# Fitting an antibody to the strands of ribosomal protein L9

An exposed β-sheet poses a mixed chemical problem. Hydrophobic side chains lie beside charged ones, and a binder must cover the former without burying the latter unpaired. Here the target is 50S ribosomal protein L9 from Mycoplasmatota, possibly a single domain of it, and the binder is an antibody Fv.

Target: MKKLKSEIDGKKVTLGIQIGQDGKLFGAVTTKQIVEAFEQVHHILIDKKKVELSSDINSVGIYTATVQLHKDIKAQFEVHIIEK

Starting design: VH: EVQLQESGPSLVKPSQTLSLTCSVTGDSISAKEWSWIRKFPGNKLEYMGYIIASGSTYYHPSLKSRISITRDTSKNQHYLQLSSVTTEDTATYYCANIFLGYWGEGTLVTVSA VL: DIVLTQSPATLSVTPGDSVSLSCRASQSVSNELHWYQQKSHESPRLLIKYASTLHSGIPSRFSGSGSGTDFTLSINSVETEDFGMYFCQQSYDKPYTFGGGTKLEIK

Predicted structure:
Amino acid sequence: MKKLKSEIDGKKVTLGIQIGQDGKLFGAVTTKQIVEAFEQVHHILIDKKKVELSSDINSVGIYTATVQLHKDIKAQFEVHIIEK
Amino acid sequence: EVQLQESGPSLVKPSQTLSLTCSVTGDSISAKEWSWIRKFPGNKLEYMGYIIASGSTYYHPSLKSRISITRDTSKNQHYLQLSSVTTEDTATYYCANIFLGYWGEGTLVTVSA
Amino acid sequence: DIVLTQSPATLSVTPGDSVSLSCRASQSVSNELHWYQQKSHESPRLLIKYASTLHSGIPSRFSGSGSGTDFTLSINSVETEDFGMYFCQQSYDKPYTFGGGTKLEIK
């Protein structure tokens, strides 16, 4: 678990999302999308049920995702939301 | 329109701490990510680190022991501190949001005895 | 660290020429490669984001292409205002890195 934490910590994933006319995201950004993108880029499987976001994703920007790997072990990575 | 302006001393002595302020107008820093980049003599650019909306930071590994990026959202400012400087830290320092293309004018900092 | 190698180091051209600048990454950066222009005594100016997306306000004579490790910035019909330094930058993996630059100068 500590080895897996070191492999996840500080990593990032980038998601391109469609933006509506008012500047808000067109559609929801789900933990499923995030972990699938993370696996595609980093080849690390993450249980989406163990992921918590720093805030609701409603605009472009950089967000923090926290992964509960074990009772006392958490990892953090960044979710970069950009305009598709 | 968004504008960024660096401020701080242009001359710092070795072993001191370099402290710079980035003042942002035209947008709130609490909702955006903000970076520090420096350009060495000879046109080499280094991405020093950033602070994101949550307050979390990223630092270049070679600087991690000496760098701090912080912010004051009430003043709409973010800050760079680089401790224990040497002449090799002489560079032009920029604050930026590189993904949106906003850059400050840059400020030359010379580290000299 | 991902190393970005730009070539040529210097490119001398006459206004009106079309040119291509190369950026090669030491490992794949997918499409997370960006191009900047920096003229003397100015801040970097974002030209192309994500390999091929023209940044707002940038003239259409600039274009970008490539994916993975090999990227190109093209300038169709160079204008006198285009002379200066050009840098590529990757945001695929930390630490983010810049290329060493290509100087575009008048012949």

All structures and changes in binding described here are predictions, not measurements. Numbering is sequential along each chain, rather than by an antibody scheme. Binder residues carry VH or VL, and unprefixed residues belong to the target. Each design is made from, and compared with, the best design so far.

## 1. VH 54, VL 32 and VL 91

The first design is VH S54→Y + VL E32→A + VL S91→W. VH S54 grazes T64, VL E32 forms a salt bridge with K12 and hydrogen-bonds to T14, and VL S91 makes a backbone hydrogen bond with K12. The combination is predicted to impair binding severely. No reliable pose emerges; lost charge pairing and added bulk are both plausible causes.

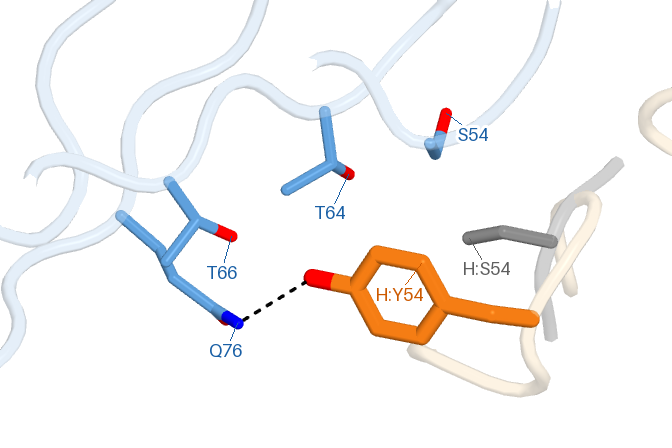
VH S54→Y near target S54, T64, T66 and Q76, with the old side chain gray, the new one orange and target residues blue. In every panel, a dashed line is a polar contact in that particular model; some don't hold up in repeat predictions, and the text doesn't count them.

## 2. VL 30 and VL 31

VL S30→N + VL N31→D alters two CDR-L1 residues with no steady target contact. Predicted binding is essentially unchanged. Neither replacement engages the target, and the starting design is retained.

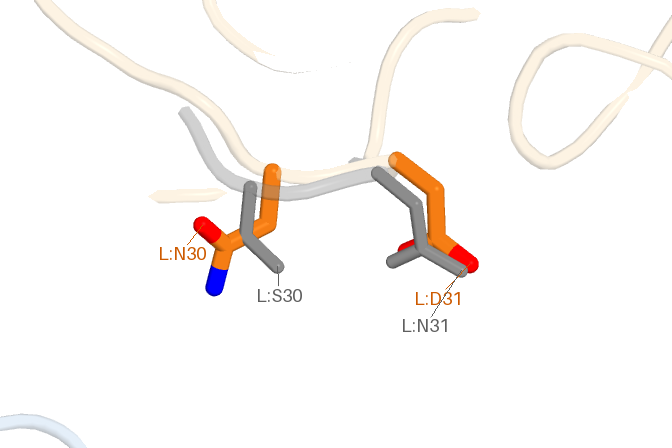
VL S30→N + VL N31→D, with no target residue close enough to draw.

## 3. VL 32, VL 91 and VL 96

VL E32→D + VL S91→E + VL Y96→R changes three neighbors of K12: its salt-bridge partner, a backbone hydrogen-bond partner and a ring packed against it. The calculation strongly disfavors the design. Its pose is uncertain, but a shortened acid and an arginine beside lysine could both upset charge pairing.

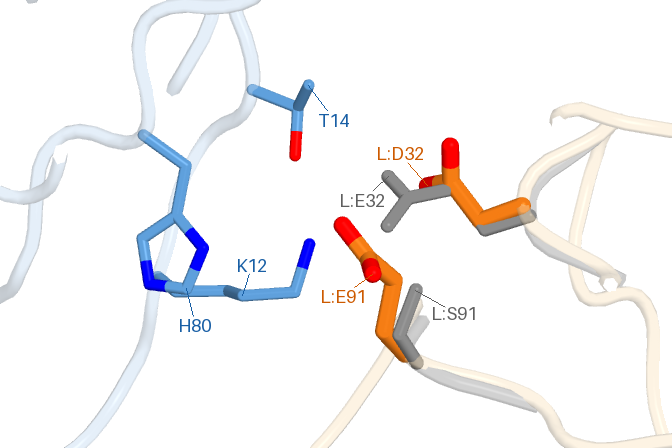
VL E32→D + VL S91→E, overlaid on the earlier pose near K12, T14 and H80.

## 4. VL 30 and VL 32

VL S30→N + VL E32→I changes one noncontacting residue and the glutamate that holds K12 and T14. A much weaker binder is expected, and no pose can be trusted. Since VL N30 is tolerated in design 2, suspicion falls on the isoleucine, which in this setting may leave K12 without a countercharge.

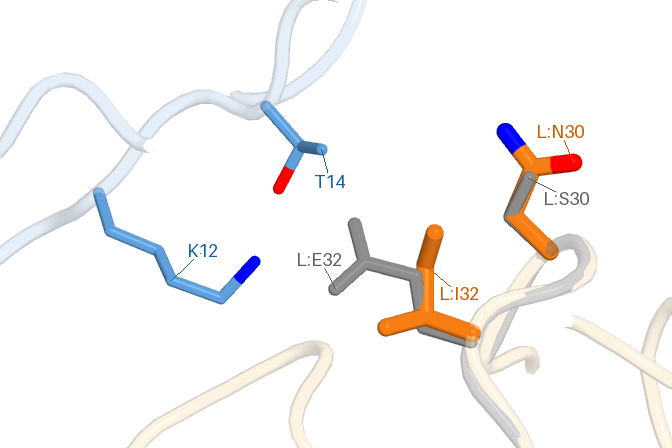
VL E32→I + VL S30→N, overlaid on the earlier pose near K12 and T14.

## 5. VH 50, VH 52 and VL 96

In VH Y50→W + VH I52→L + VL Y96→N, both original CDR-H2 residues pack against I62, VH Y50 also hydrogen-bonds to E78, and VL Y96 lies against K12. The change is computed to be highly unfavorable. No dependable pose results. Reshaping both CDR-H2 side chains may spoil the fit around I62, although the VL mutation could also contribute.

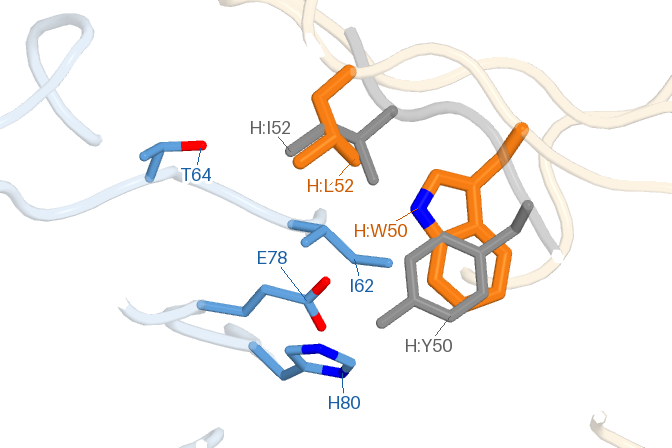
VH Y50→W + VH I52→L near I62, T64, E78 and H80.

## 6. VH 50, VL 50 and VL 91

VH Y50→K + VL Y50→L + VL S91→Q replaces the ring on I62 and E78, the ring on I82, and the serine bonded to K12. Predicted binding is greatly impaired, leaving the pose unresolved. Lysine could in principle pair with E78, but would probably cover I62 less well than a ring.

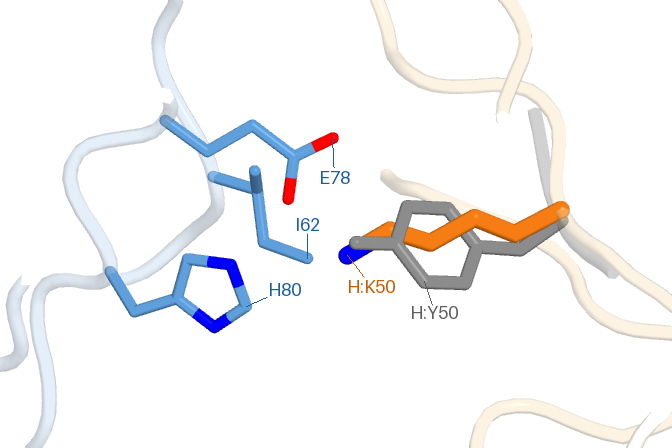
VH Y50→K, overlaid on the earlier pose near I62, E78 and H80.

## 7. VH 54, VL 93 and VL 94

Next comes VH S54→E + VL D93→Y + VL K94→T. VH S54 brushes T64 and VL D93 has no steady contact, whereas VL K94 pairs with E78 and hydrogen-bonds to the G10 backbone. The design is heavily disfavored by the calculation and has no credible pose. Threonine lacks lysine's reach and charge, a likely part of the cost.

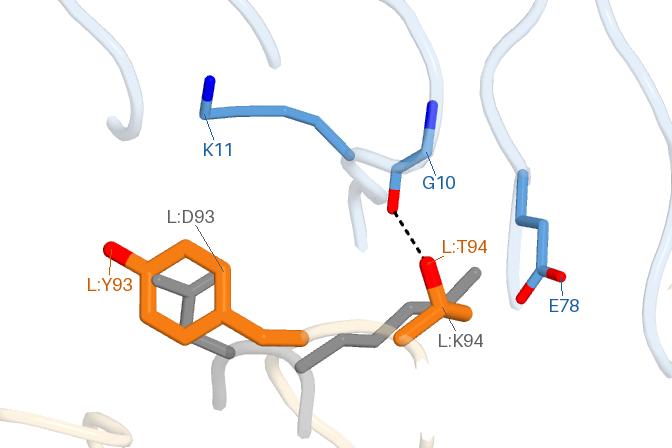
VL K94→T + VL D93→Y near G10, K11 and E78.

## 8. VH 56, VH 101 and VL 94

VH S56→F + VH G101→Q + VL K94→Y changes a serine that skims T64, a noncontacting CDR-H3 glycine, and the lysine linking G10 and E78. A weaker binder is expected. The pose is again uncertain, but the loss shared with design 7 suggests that E78 benefits from a positive partner.

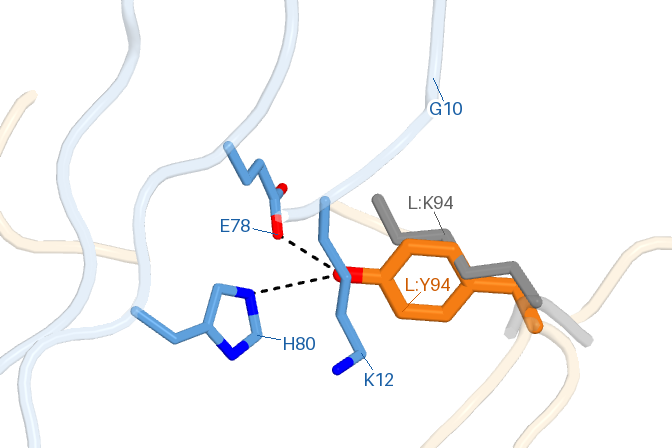
VL K94→Y near G10, K12, E78 and H80.

## 9. VH 58 and VL 92

VH Y58→F + VL Y92→H alters one tyrosine that lightly touches E78 and another packed against the helix residue V41. The pair is computed to be unfavorable. VH F58 makes no steady contact, VL H92 only grazes K12, and VL Y96 loses its packing on K12. A new hydrogen bond from VH S54 to T64 apparently cannot offset the lost packing.

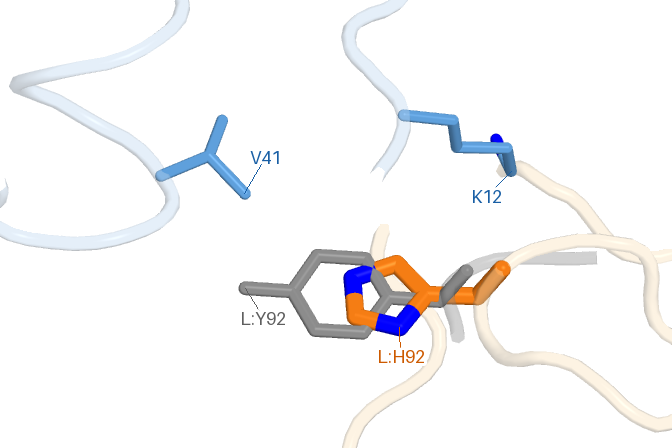
VL Y92→H near K12 and V41.

## 10. VH 33 and VL 32

VH E33→I + VL E32→I replaces two CDR1 glutamates, the first packed on I62, the second bonded to K12 and T14. Binding is predicted to suffer greatly, and the complex cannot be placed with confidence. As in design 4, K12 may be left unpaired, so the effect of VH I33 itself is unknown.

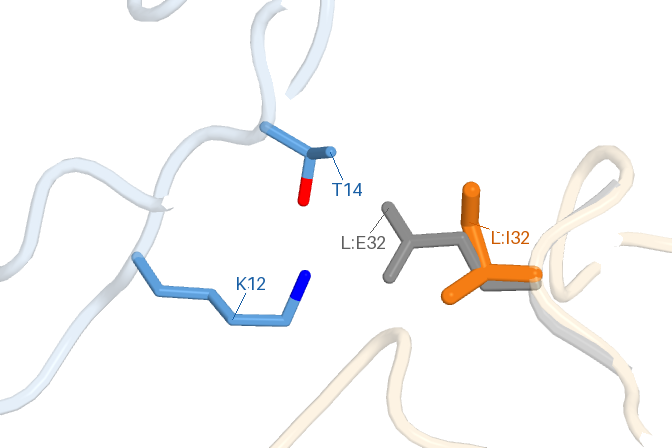
VL E32→I, overlaid on the earlier pose near K12 and T14.

## 11. VH 54 and VL 96

VH S54→T + VL Y96→F modifies the serine beside T64 and the ring on K12. The calculation is about neutral. VH T54 grazes the target's own S54, and VL F96 still packs on K12, suggesting that the tyrosine hydroxyl is dispensable. The starting design remains the best design so far.

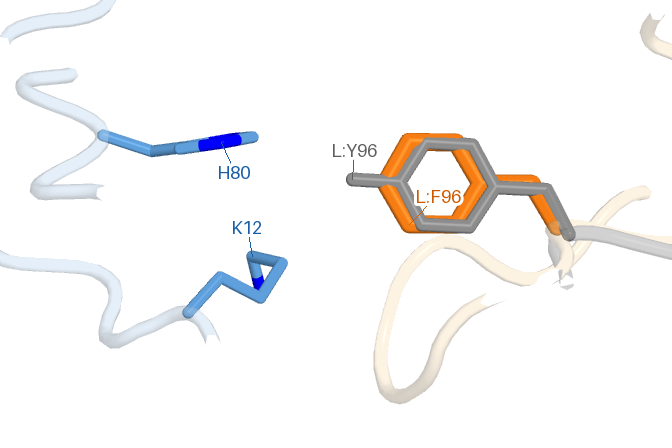
VL Y96→F near K12 and H80.

## 12. VL 31, VL 50 and VL 96

VL N31→D + VL Y50→S + VL Y96→D changes a noncontacting asparagine and the rings on I82 and K12. This combination is predicted to improve binding and is carried forward.

The pose shifts. VL D31 forms a salt bridge with K84, VL S50 hydrogen-bonds to the E83 backbone, and VL D96 has no steady contact. VL Y92 leaves V41, while VH F99 in CDR-H3 gains packing on V60, G61 and H80. Removing two rings may let the antibody settle differently, though no single mutation can be credited.

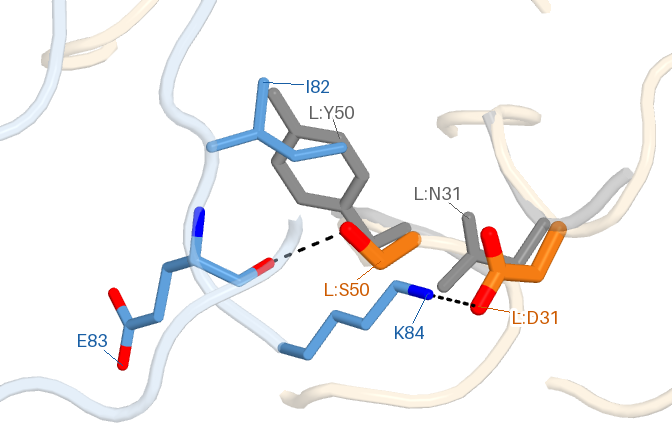
VL Y50→S + VL N31→D near I82, E83 and K84, with the old binder overlaid on the new pose.

## 13. VH 100, VL 53 and VL 91

In VH L100→Y + VL T53→L + VL S91→V, the original residues respectively pack on V60, pack on E83 and K84, and make a backbone hydrogen bond with K12. The design is strongly disfavored relative to design 12.

The pose moves again. VH Y100 keeps V60, but VL L53 retains only K84 and VL V91 merely brushes K12 and T14. Despite new CDR-L1 contacts, VH F99 loses V60, G61 and I81, suggesting that the larger side chains displace useful packing.

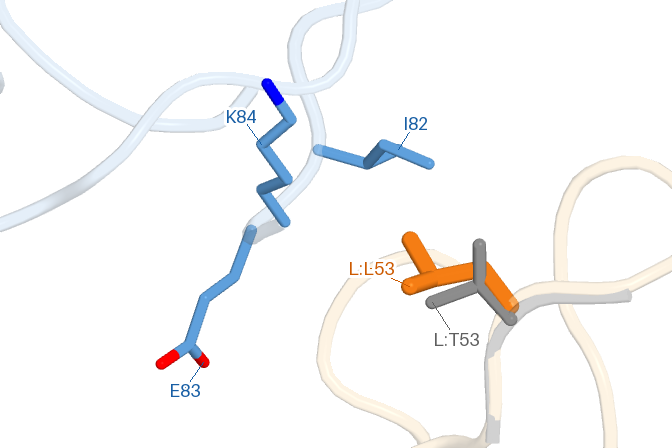
VL T53→L near I82, E83 and K84, with the old binder overlaid on the new pose.

## 14. VH 50 and VL 93

VH Y50→H + VL D93→N replaces the tyrosine on I62 and E78 and an aspartate now grazing K12. The result is computed to be very unfavorable, with no reliable pose. Histidine may be too short to reproduce tyrosine's packing and hydrogen bond together; losing an acid near K12 could also matter.

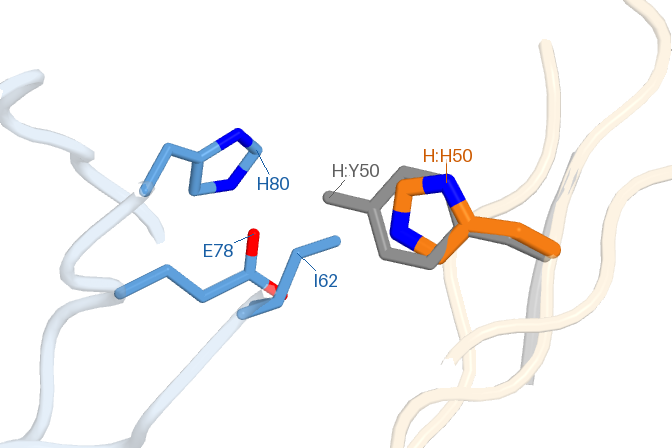
VH Y50→H, overlaid on the earlier pose near I62, E78 and H80.

## 15. VH 98 and VL 30

VH I98→V + VL S30→N changes two residues without steady target contacts. The calculation favors the pair, and both mutations are kept. Neither new residue engages the target, so the contacts do not explain the gain.

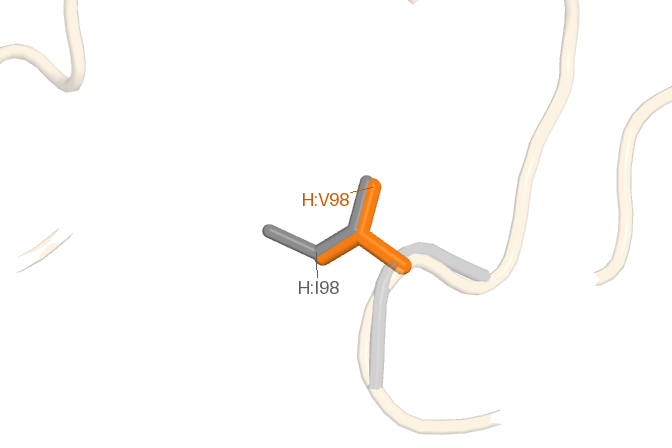
VH I98→V, with no target residue close enough to draw.

## 16. VH 54 and VL 32

VH S54→N + VL E32→I changes the serine skimming T64 and the glutamate bonded to K12 and T14. The design is expected to be a stronger binder than design 15, and both mutations are retained.

VH N54 still only grazes T64, while VL I32 packs on T14 and I82. VH Y50 gains packing and a hydrogen bond with H80, and VL N30 hydrogen-bonds to Q40. The contrast with designs 4 and 10 may reflect the changed surroundings: VL D96 now pairs with K12, and the smaller VL S50 leaves I82 available to isoleucine.

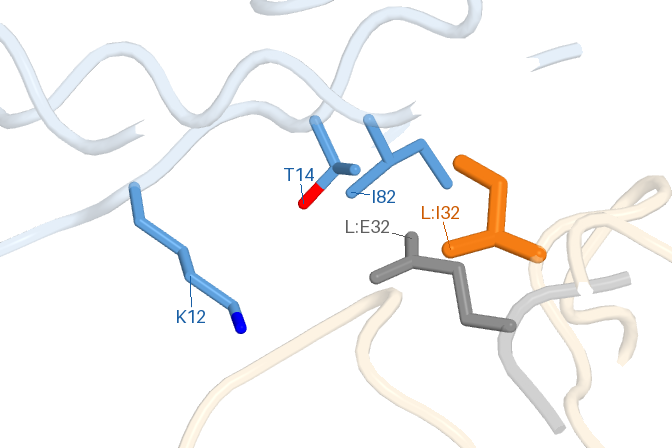
VL E32→I near K12, T14 and I82.

## What this target wants from a binder

Design 16 is the best overall, with a confidently modelled interface and far better predicted binding than the start. It carries VH S54→N + VH I98→V + VL S30→N + VL N31→D + VL E32→I + VL Y50→S + VL Y96→D.

Final design: VH: EVQLQESGPSLVKPSQTLSLTCSVTGDSISAKEWSWIRKFPGNKLEYMGYIIANGSTYYHPSLKSRISITRDTSKNQHYLQLSSVTTEDTATYYCANVFLGYWGEGTLVTVSA VL: DIVLTQSPATLSVTPGDSVSLSCRASQSVNDILHWYQQKSHESPRLLIKSASTLHSGIPSRFSGSGSGTDFTLSINSVETEDFGMYFCQQSYDKPDTFGGGTKLEIK

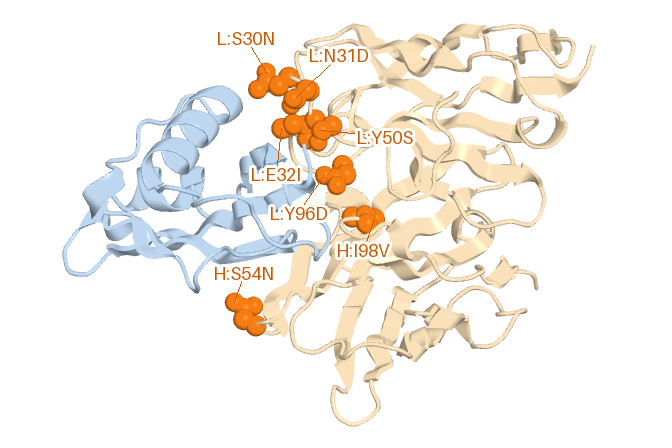
The final complex, with the target pale blue, the binder pale orange and side chains that differ from the start as orange spheres.

The predictions favor hydrophobic cover over V60–I62 and H80–I82, supplied by aromatic VH F99 and aliphatic VH I52, VH L100 and VL I32. Tyrosine suits VH 50, where it both packs and hydrogen-bonds to E78 and H80, and VL 92, where it rests on V41.

Around this patch they favor paired charges: VL D96 with K12, VL K94 with E78, and framework VL K49 with E83. Small polar residues suit VL 50, VL 53 and VL 91, close to the target's strands.

They disfavor the tested combinations that replace VH Y50 or VL K94, enlarge VL S91, or strip K12 of an acidic partner. Because these mutations come in groups, each warning is an inference. A hydrophobic residue at VL 32 is favored only in the shifted pose, where another acid can serve K12.